Antibody design against an excisionase family DNA binding protein

Our target is an excisionase family DNA binding protein from Streptomycetaceae, with this sequence: MSVMSHHGAEAAAPVLYRVTEATTVLRLSRTVIYELIRAGRLRTVTEGRTRLVPASAIADYVALLEREAGAGR

We start from this antibody Fv, with VH and VL each numbered sequentially: VH: EVQLVESGGGLVQPGGSLRLSCAASGFSISNSDMHWVRQAPGKGLEWVASIDTDNGQTSYADSVKGRFTISADTSKNTAYLQMNSLRAEDTAVYYCARDEFNDSDGGISVIEMNYWGQGTLVTVSS VL: DIQMTQSPSSLSASVGDRVTITCRASQSVLSIVAWYQQKPGKAPKLLIYSASRLQSGVPSRFSGSRSGTDFTLTISSLQPEDFATYYCQQAFNGHTFGQGTKVEIK

Predicted starting complex, target first:
């Protein structure tokens, strides 16, 4: 293992997730993910017939939750 | 025709084990959420466990964590509940249930537990 | 843990009555609430999903609504086959059923 090395093998995180992959990333059930999409809280894009969750949409959703938690103090 | 059939219930002593099966027909359990829900005699419904058969994610009620394991075998189109360290309070009819997911141009919906089996009785008694 | 406080625990009603059953979630569950009917010795049957969506094959006298964390099942004109126990259920975080409401003939 290289000490403080930027040259190690580092797998790039996906930039697009399938819905079933987003359940793992967010640790939410498929039921919750679909309801978040339906309610407009989690943004998706479409490639052909495939619904995909951009990594930026996941980040925006986390930021939304952080804002709501601060507001509800 | 969609059908779920539970089996494997019976009489067992405290501390014992049972494995319940939920055989599905009329649909594939792949890409599904499958659930176990129990009902003690004369009591209400209690969720026990769930599995997402696509990614293998599981979740459990606190009352059964560490003792029960939900699993699925898509080649046999069957979900399972392994129950260990059984207690008297685990006595119940155990139902399996399945969600339906829709994602189309007409919209997204999750139809929670729209299919149920008829249940299998587990009795934990000395 | 999310609690679903269902009320009343039982009620008596006549055929033709309007019946209302409520559930309150202990925190936000979005609209991820379902309502089930159960008759003695039978498995539960889904009536309403997503708080207000009517399941296929369920009569239109059944309806559901949400106001914040309060959820309501309404039967607009009770029929003889509607005497049963009703449960609400959230699926936002794990699953939680209400304690049930037994609807009995008066």
């Amino acid at each position: 293992m290289s000490v403080m090395s930027h040259h190690g093998a580092e797998a790039a995180a996906p930039v697009l997730y399938r819905v079933t992959e987003a359940t793992t990333v967010l640790r939410l059930s498929r039921t919750v993910i679909y309801e978040l999409i339906r309610a407009g809280r989690l943004r998706t894009v479409t490639e052909g017939r495939t619904r995909l969750v951009p990594a930026s949409a996941i980040a925006d959703y986390v930021a939304l939750l952080e804002r709501e938690a601060g507001a509800g103090r | 025709e969609v059908q779920l059939v539970e089996s494997g219930g019976g009489l067992v002593q405290p501390g014992g084990s049972l494995r319940l099966s939920c055989a599905a027909s009329g649909f594939s359990i792949s890409n599904s959420d499958m659930h176990w829900v129990r009902q003690a005699p004369g009591k209400g419904l209690e969720w026990v466990a769930s599995i997402d058969t696509d990614n293998g994610q599981t979740s459990y009620a606190d009352s059964v964590k560490g003792r029960f394991t939900i699993s699925a075998d898509t080649s046999k189109n069957t979900a399972y509940l392994q129950m260990n360290s059984l207690r008297a309070e685990d006595t119940a009819v155990y139902y399996c249930a399945r969600d339906e997911f829709n994602d189309s141009d007409g919209g997204i919906s999750v139809i929670e537990m729209n299919y149920w089996g008829q249940g299998t009785l587990v009795t934990v008694s000395s | 843990d999310i609690q679903m406080t269902q009320s009343p625990s039982s009620l008596s009603a006549s055929v033709g009555d309007r019946v209302t059953i409520t559930c309150r979630a202990s925190q936000s569950v979005l609209s991820i609430v379902a309502w089930y009917q159960q008759k003695p010795g039978k498995a539960p049957k889904l009536l309403i999903y997503s708080a207000s969506r009517l399941q296929s094959g369920v009569p239109s006298r059944f309806s559901g609504s949400r106001s914040g964390t309060d959820f309501t099942l309404t039967i607009s004109s009770l029929q003889p086959e509607d005497f049963a126990t009703y449960y609400c259920q959230q699926a936002f975080n794990g699953h939680t059923f209400g304690q049930g409401t037994k609807v009995e003939i008066k």

Every structure and every effect on binding that we discuss is a computed prediction, not a measurement.

Our first mutant combines VH D54K, D99P, F101R and I108K, and it is predicted to bind much more weakly. No reliable bound structure emerges, so we reason from the original contacts. In CDR-H3, VH F101 lies against target R30, T31 and Y34, and VH I108 against target Y34, I37 and R51. In CDR-H2, VH D54 hydrogen-bonds to target T20. Bringing positive charges to this arginine-rich surface plausibly causes repulsion, and the proline may distort CDR-H3. We keep the starting design.

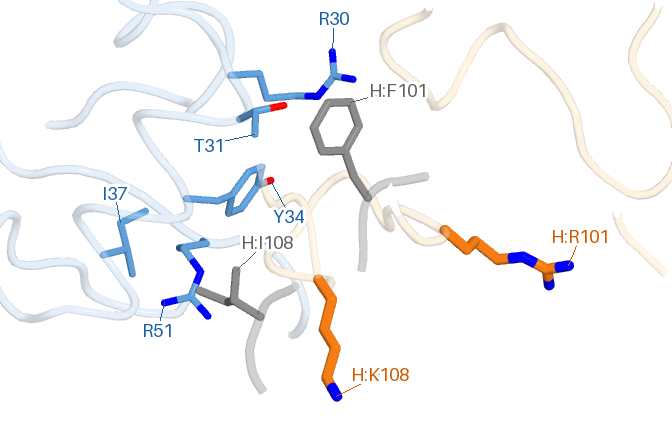
VH I108K and F101R with target R30, T31, Y34, I37 and R51, showing old side chains in gray, new ones in orange and target residues in blue. Only one of the repeated predictions is pictured each time, with dashes for its possible hydrogen bonds; the description keeps to bonds found in a majority of the models.

Next come VH I108V and, in CDR-L3, VL F92Y, which together are expected to enhance affinity. The valine keeps the isoleucine's contacts and adds target R38, while the tyrosine rests on target V32 as the phenylalanine did. Nearby, VH S104 gains a backbone hydrogen bond to target R51, and VH D103 slips off target Y34. A smaller hydrophobic side chain may let the loop settle differently, though we cannot separate the two changes. This becomes the working design.

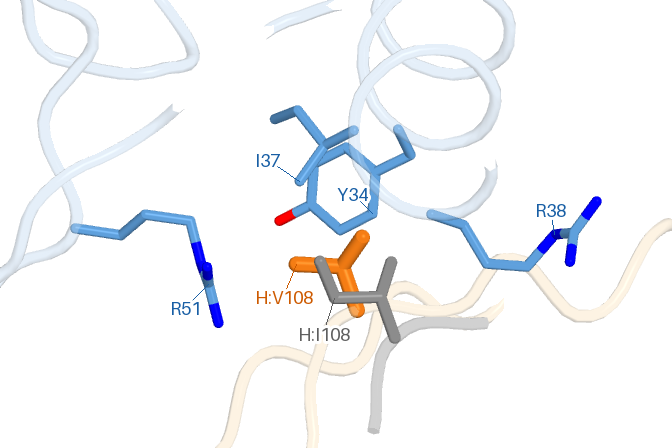
VH I108V with target Y34, I37, R38 and R51.

With VH Q57S and F101D, predicted binding is sharply reduced, and the model cannot place the antibody with confidence. VH Q57, in CDR-H2, only grazes target T23, so suspicion falls on the lost ring. Aspartate might seem a good neighbor for target R30, but it offers little surface to cover T31 and Y34.

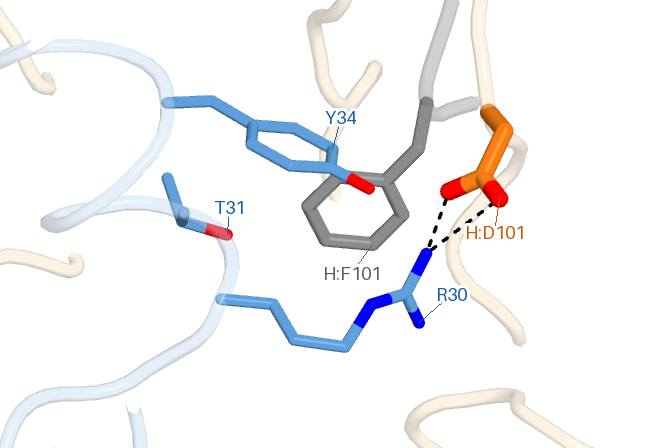
VH F101D with target R30, T31 and Y34.

Now take VH D54E, V108I and E112L with VL Y92F. Predicted binding is essentially unchanged. The longer glutamate keeps its contact with target T20 and reaches R30 for a salt bridge, and the leucine in CDR-H3 brushes target T31. The two reversions keep their side-chain contacts, but the VH S104 hydrogen bond disappears. Gains and losses may cancel, and the working design stays.

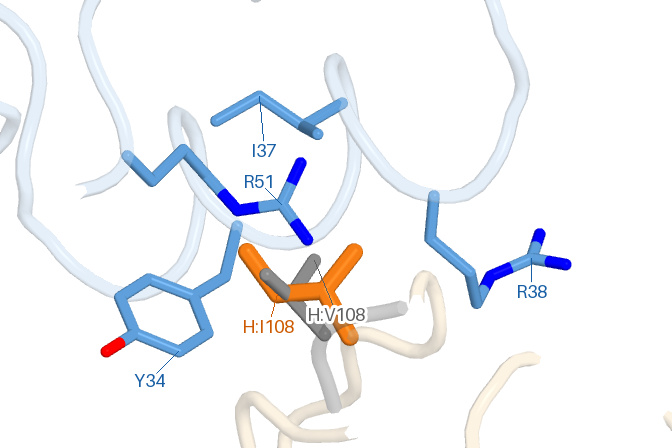
VH V108I with target Y34, I37, R38 and R51.

VH N31W and F101N, together with VL S31N and R53D, are expected to hurt badly. In CDR-H1, the tryptophan gives up a hydrogen bond to target R30, and neighboring VH S32 loses its backbone bond to that arginine. VH N101 touches only target Y34. VL N31, in CDR-L1, remains marginal to target E35. In CDR-L2, VL D53 turns a like-charge encounter with target R38 into a salt bridge, but this apparently cannot repay the losses around R30.

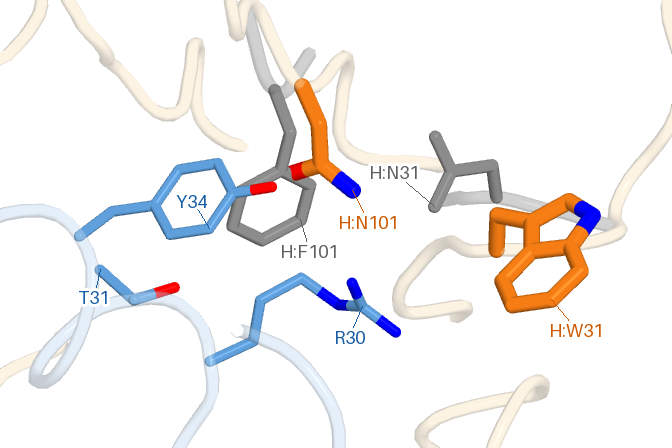
VH F101N and N31W with target R30, T31 and Y34.

The next mutant carries VH D54E, N102D and V108D with VL N93D, and is predicted to weaken binding greatly. VH E54 forms a salt bridge with target R30 and VH D108 forms one with R38, while the other new aspartates contribute little contact. But position 108 abandons target Y34, I37 and R51, and VH S32, F101 and D103 lose contacts too. Even on a basic target, charge pairing seems a poor trade for this hydrophobic packing.

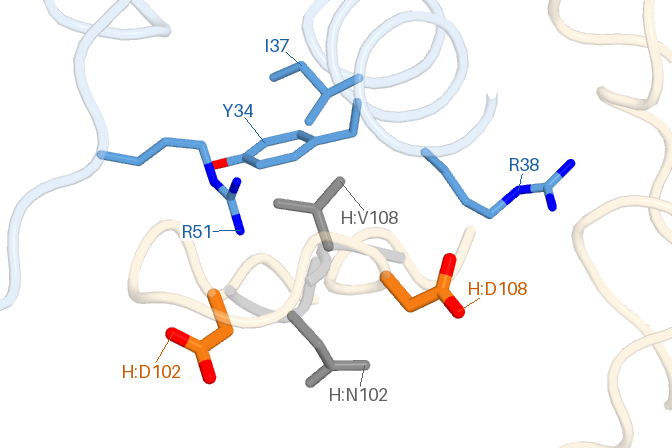
VH V108D and N102D with target Y34, I37, R38 and R51.

For VH G107S and V108Q, both in CDR-H3, we again see a large predicted loss of affinity. The serine loses the glycine's faint touch on target R51. The glutamine hydrogen-bonds to R51 and still meets Y34, but leaves I37 and R38. VH F101 also comes away from target R30 and T31, despite other contacts forming at R30. A polar side chain at 108 may unseat the wider loop, as may replacing the flexible glycine.

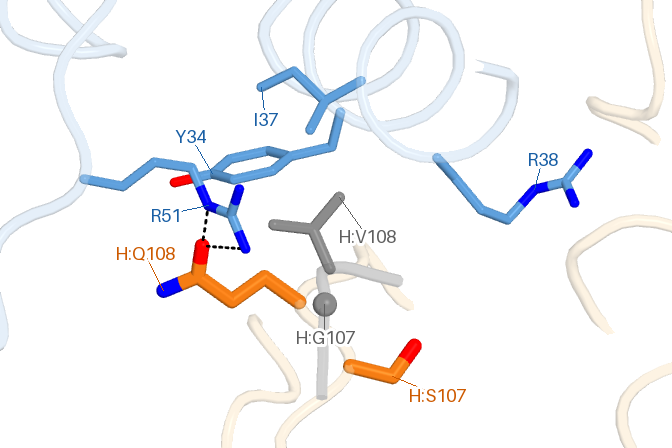
VH V108Q and G107S with target Y34, I37, R38 and R51.

Combining VH D54W, F101T, N102Y and G107D is expected to reduce affinity. The tryptophan stays against target T20, the tyrosine makes no lasting contact, and the aspartate only skims target R51. VH T101 retains target Y34 but misses R30 and T31. VH D103 picks up a hydrogen bond and packing with Y34, which probably cannot replace the broad face of the phenylalanine.

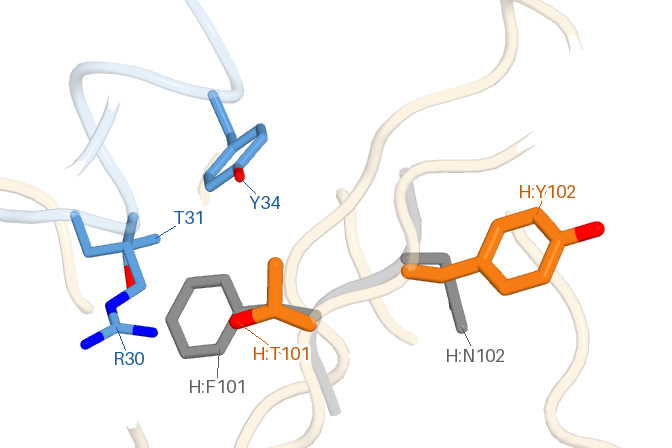
VH F101T and N102Y with target R30, T31 and Y34.

What about VH D54E with VL A91L? Predicted binding stays about the same. The glutamate lies along target T20 and R30 and forms its salt bridge with R30, while the CDR-L3 leucine, like the alanine, hardly reaches target T31. An added salt bridge need not pay off, perhaps because both partners must shed water to form it. We leave both changes behind.

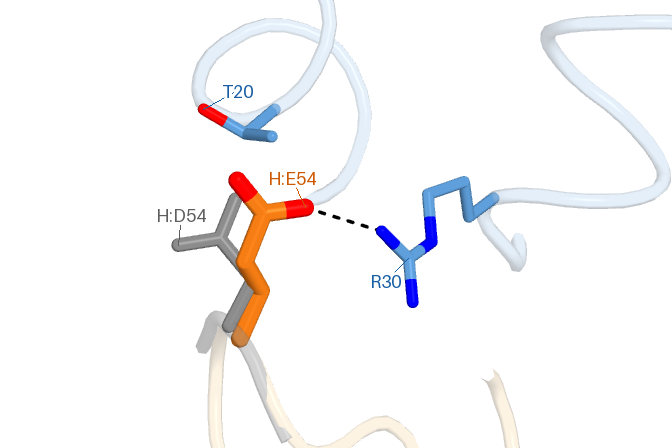
VH D54E with target T20 and R30.

Pairing VH N102D with VL Y92F gives a mutant that is predicted to bind more weakly. VH position 102 still just grazes target Y34, and VL position 92 still covers target V32. The backbone hydrogen bond from VH S104 to target R51 is lost, but that also happened in a mutant with unchanged predicted binding, so the contacts do not really explain this result.

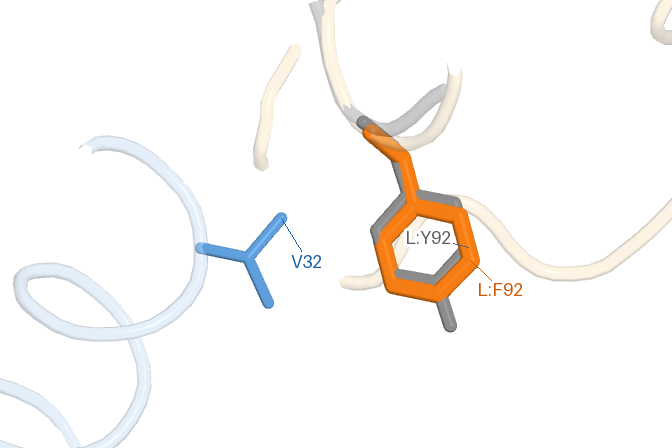
VL Y92F with target V32.

Two tyrosines, VH D33Y and VL S31Y, are expected to hurt. In CDR-H1, VH D33 forms a salt bridge with target R30. The tyrosine instead leans on S29 and R30 and hydrogen-bonds to the R30 backbone, while VH S32 loses its own bond there. VL Y31 only skirts target E35, R38 and A39, and VL S50 gains a hydrogen bond to E35. Lost charge pairing and added bulk near R30 may both contribute.

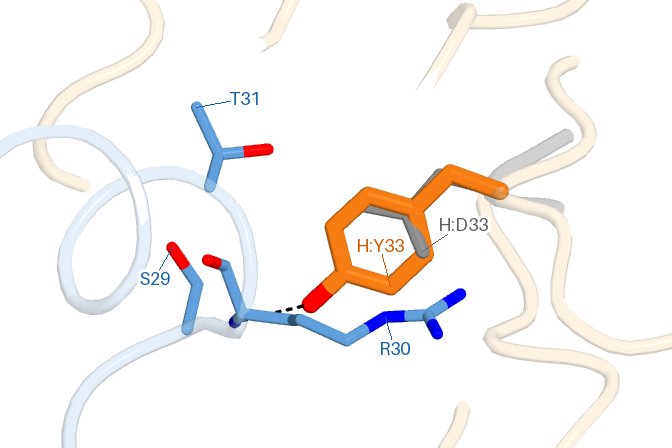
VH D33Y with target S29, R30 and T31.

VH F101Y with VL R53F is also predicted to weaken binding. The tyrosine stays on target R30 and Y34 but swaps packing against T31 for a hydrogen bond. VL F53 removes the positive charge near target R38 while making little contact. VH D54 gains a hydrogen bond to target T20, and VH S32 loses its bond to R30. Perhaps even an added hydroxyl disturbs the fit at 101, although the VL change could share the blame.

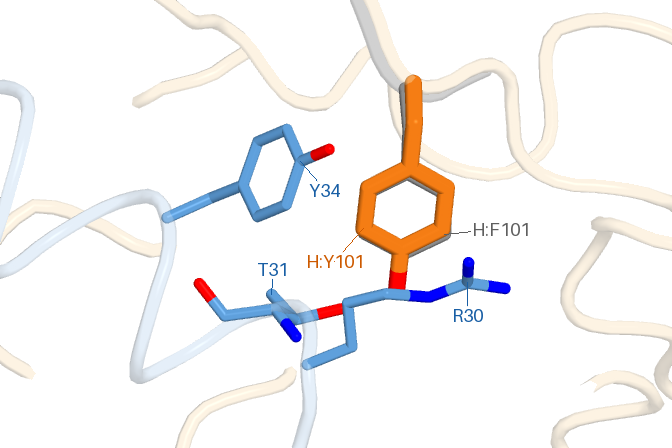
VH F101Y with target R30, T31 and Y34.

When VH F101L accompanies VL S31P, R53V and A91S, predicted binding is reduced. The leucine reaches only target Y34, and VH S32, S104 and V108 lose contacts with target R30 or R51. In VL, the proline settles against target E35, the valine makes no stable contact, and the serine brushes S29 and T31. Hydrophobicity alone seems insufficient at 101, where a flat ring spans more of the target.

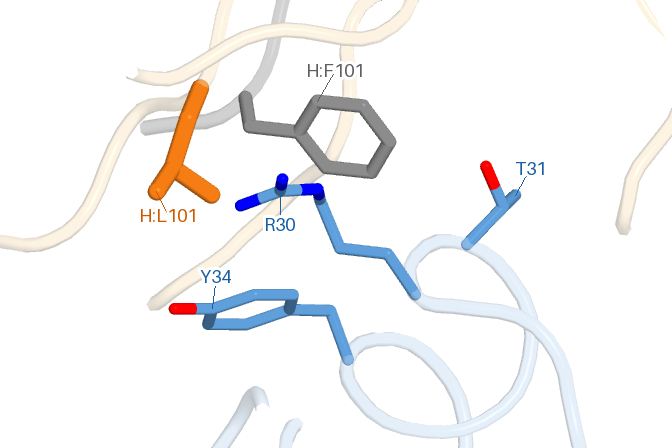
VH F101L with target R30, T31 and Y34.

We turn to VH D54E, G107D and N114P with VL S50I, a mutant predicted to bind more tightly. In CDR-L2, the serine scarcely met target E35, whereas the isoleucine lies against R38, whose long side chain offers nonpolar surface. VH E54 bridges to target R30, and the two CDR-H3 changes make no steady contact. The gain comes despite losing the VH S104 hydrogen bond, the VH F101 contact with target T31 and the VH V108 contact with R38. Since D54E brought no net predicted gain in earlier combinations, the isoleucine or an altered loop shape may matter, but neither is isolated. All four changes enter the working design.

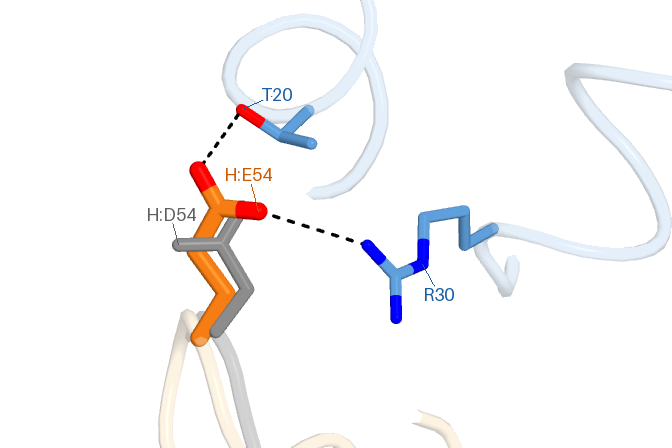
VH D54E with target T20 and R30.

On this background, VH V110S with VL I50H is expected to reduce affinity. The CDR-H3 valine touches target T31 and Y34, and the serine keeps only T31. The histidine leaves target R38 to contact and hydrogen-bond with E35, which VL L30 no longer lies against. Polar groups appear to be poor replacements for this pair of branched hydrophobic side chains.

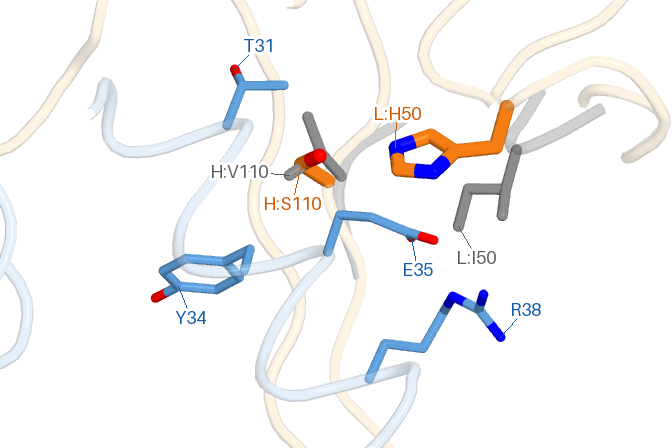
VH V110S and VL I50H with target T31, Y34, E35 and R38.

For VH F101P plus VL I32Y, predicted binding drops steeply, and no dependable complex is obtained. The proline removes the ring that lies on target R30 and Y34 and constrains the loop backbone. In CDR-L1, VL I32 nestles against target T31, V32 and E35, where a tyrosine may be too large. Either change could be responsible.

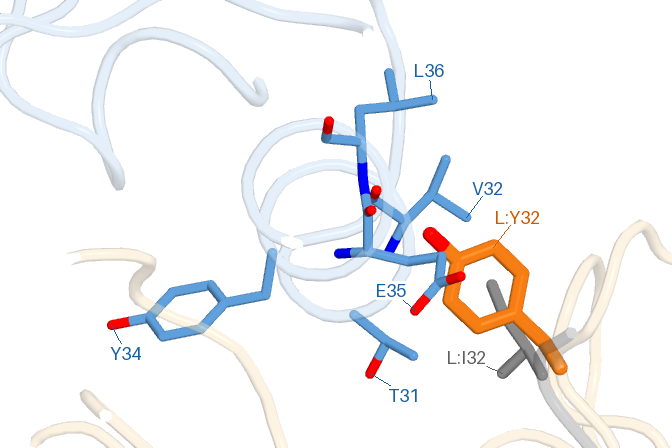
VL I32Y, with the mutant laid onto the earlier design's pose, beside target T31, V32, Y34, E35 and L36.

VH S32I with VL I32V is predicted to weaken binding. The new VH isoleucine loses the backbone hydrogen bond to target R30 and makes only glancing contact. The shorter VL valine keeps target E35 but no longer reaches T31 or V32. Together with the previous mutant, this suggests that isoleucine is about the size this VL position needs.

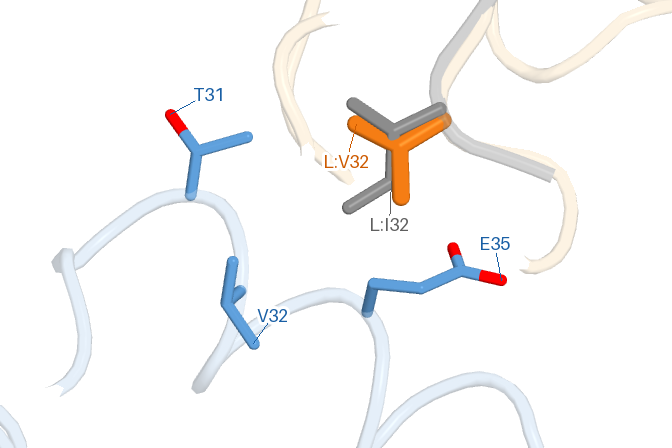
VL I32V with target T31, V32 and E35.

Now we make VH D33Q and E112L, and predicted binding is improved. The glutamine exchanges a salt bridge with target R30 for a hydrogen bond to T31. The leucine, like the glutamate, only brushes T31, and VH V110 loses contact with target Y34. With VH D52 and E54 both pairing with R30, the aspartate at 33 may be dispensable, and removing two charges could make the interface easier to bury. We cannot say which change matters more, and we keep both.

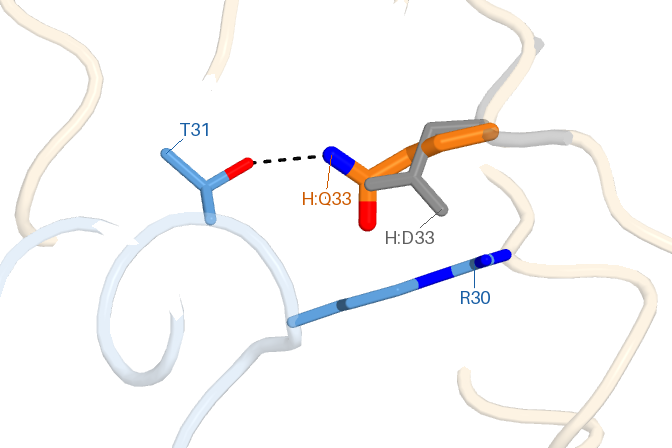
VH D33Q with target R30 and T31.

That gives us the best design overall, carrying VH D33Q, D54E, G107D, I108V, E112L and N114P with VL S50I and F92Y. It has a confidently modelled interface and is predicted to bind much more tightly than the starting design.

Its sequence is: VH: EVQLVESGGGLVQPGGSLRLSCAASGFSISNSQMHWVRQAPGKGLEWVASIDTENGQTSYADSVKGRFTISADTSKNTAYLQMNSLRAEDTAVYYCARDEFNDSDGDVSVILMPYWGQGTLVTVSS VL: DIQMTQSPSSLSASVGDRVTITCRASQSVLSIVAWYQQKPGKAPKLLIYIASRLQSGVPSRFSGSRSGTDFTLTISSLQPEDFATYYCQQAYNGHTFGQGTKVEIK

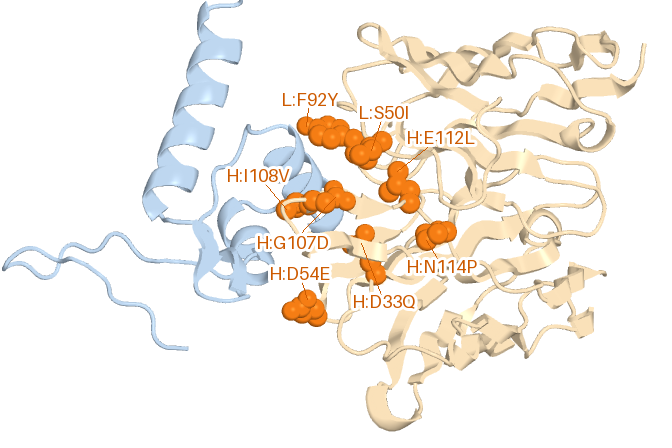
The whole final complex, with the target in pale blue, the antibody in pale orange and side chains that differ from the start as orange spheres.

So what does this target want? The predictions favor hydrophobic coverage of its helix from R30 to R38. That means phenylalanine at VH 101 against target R30 and Y34, a branched hydrophobic side chain at VH 108 against Y34, I37 and R51, and valine at VH 110 against T31. In VL, they favor isoleucine at 32 against target T31, V32 and E35, isoleucine at 50 against R38, and an aromatic ring at 92 against V32.

Around that patch, the favored design places acids at VH 52 and 54 for target R30 and at VH 103 for R51. It adds hydrogen bonds from the VH N31 backbone to target R30, from VH Q33 to T31 and from VH N55 to T23.

The predictions argue against replacing VH F101, putting polar or charged groups at VH 108, resizing VL I32, or giving up hydrophobic packing to gain a salt bridge or hydrogen bond. Because every mutant carries several changes, these preferences are inferences from patterns, and the strongest is to keep the phenylalanine at VH 101.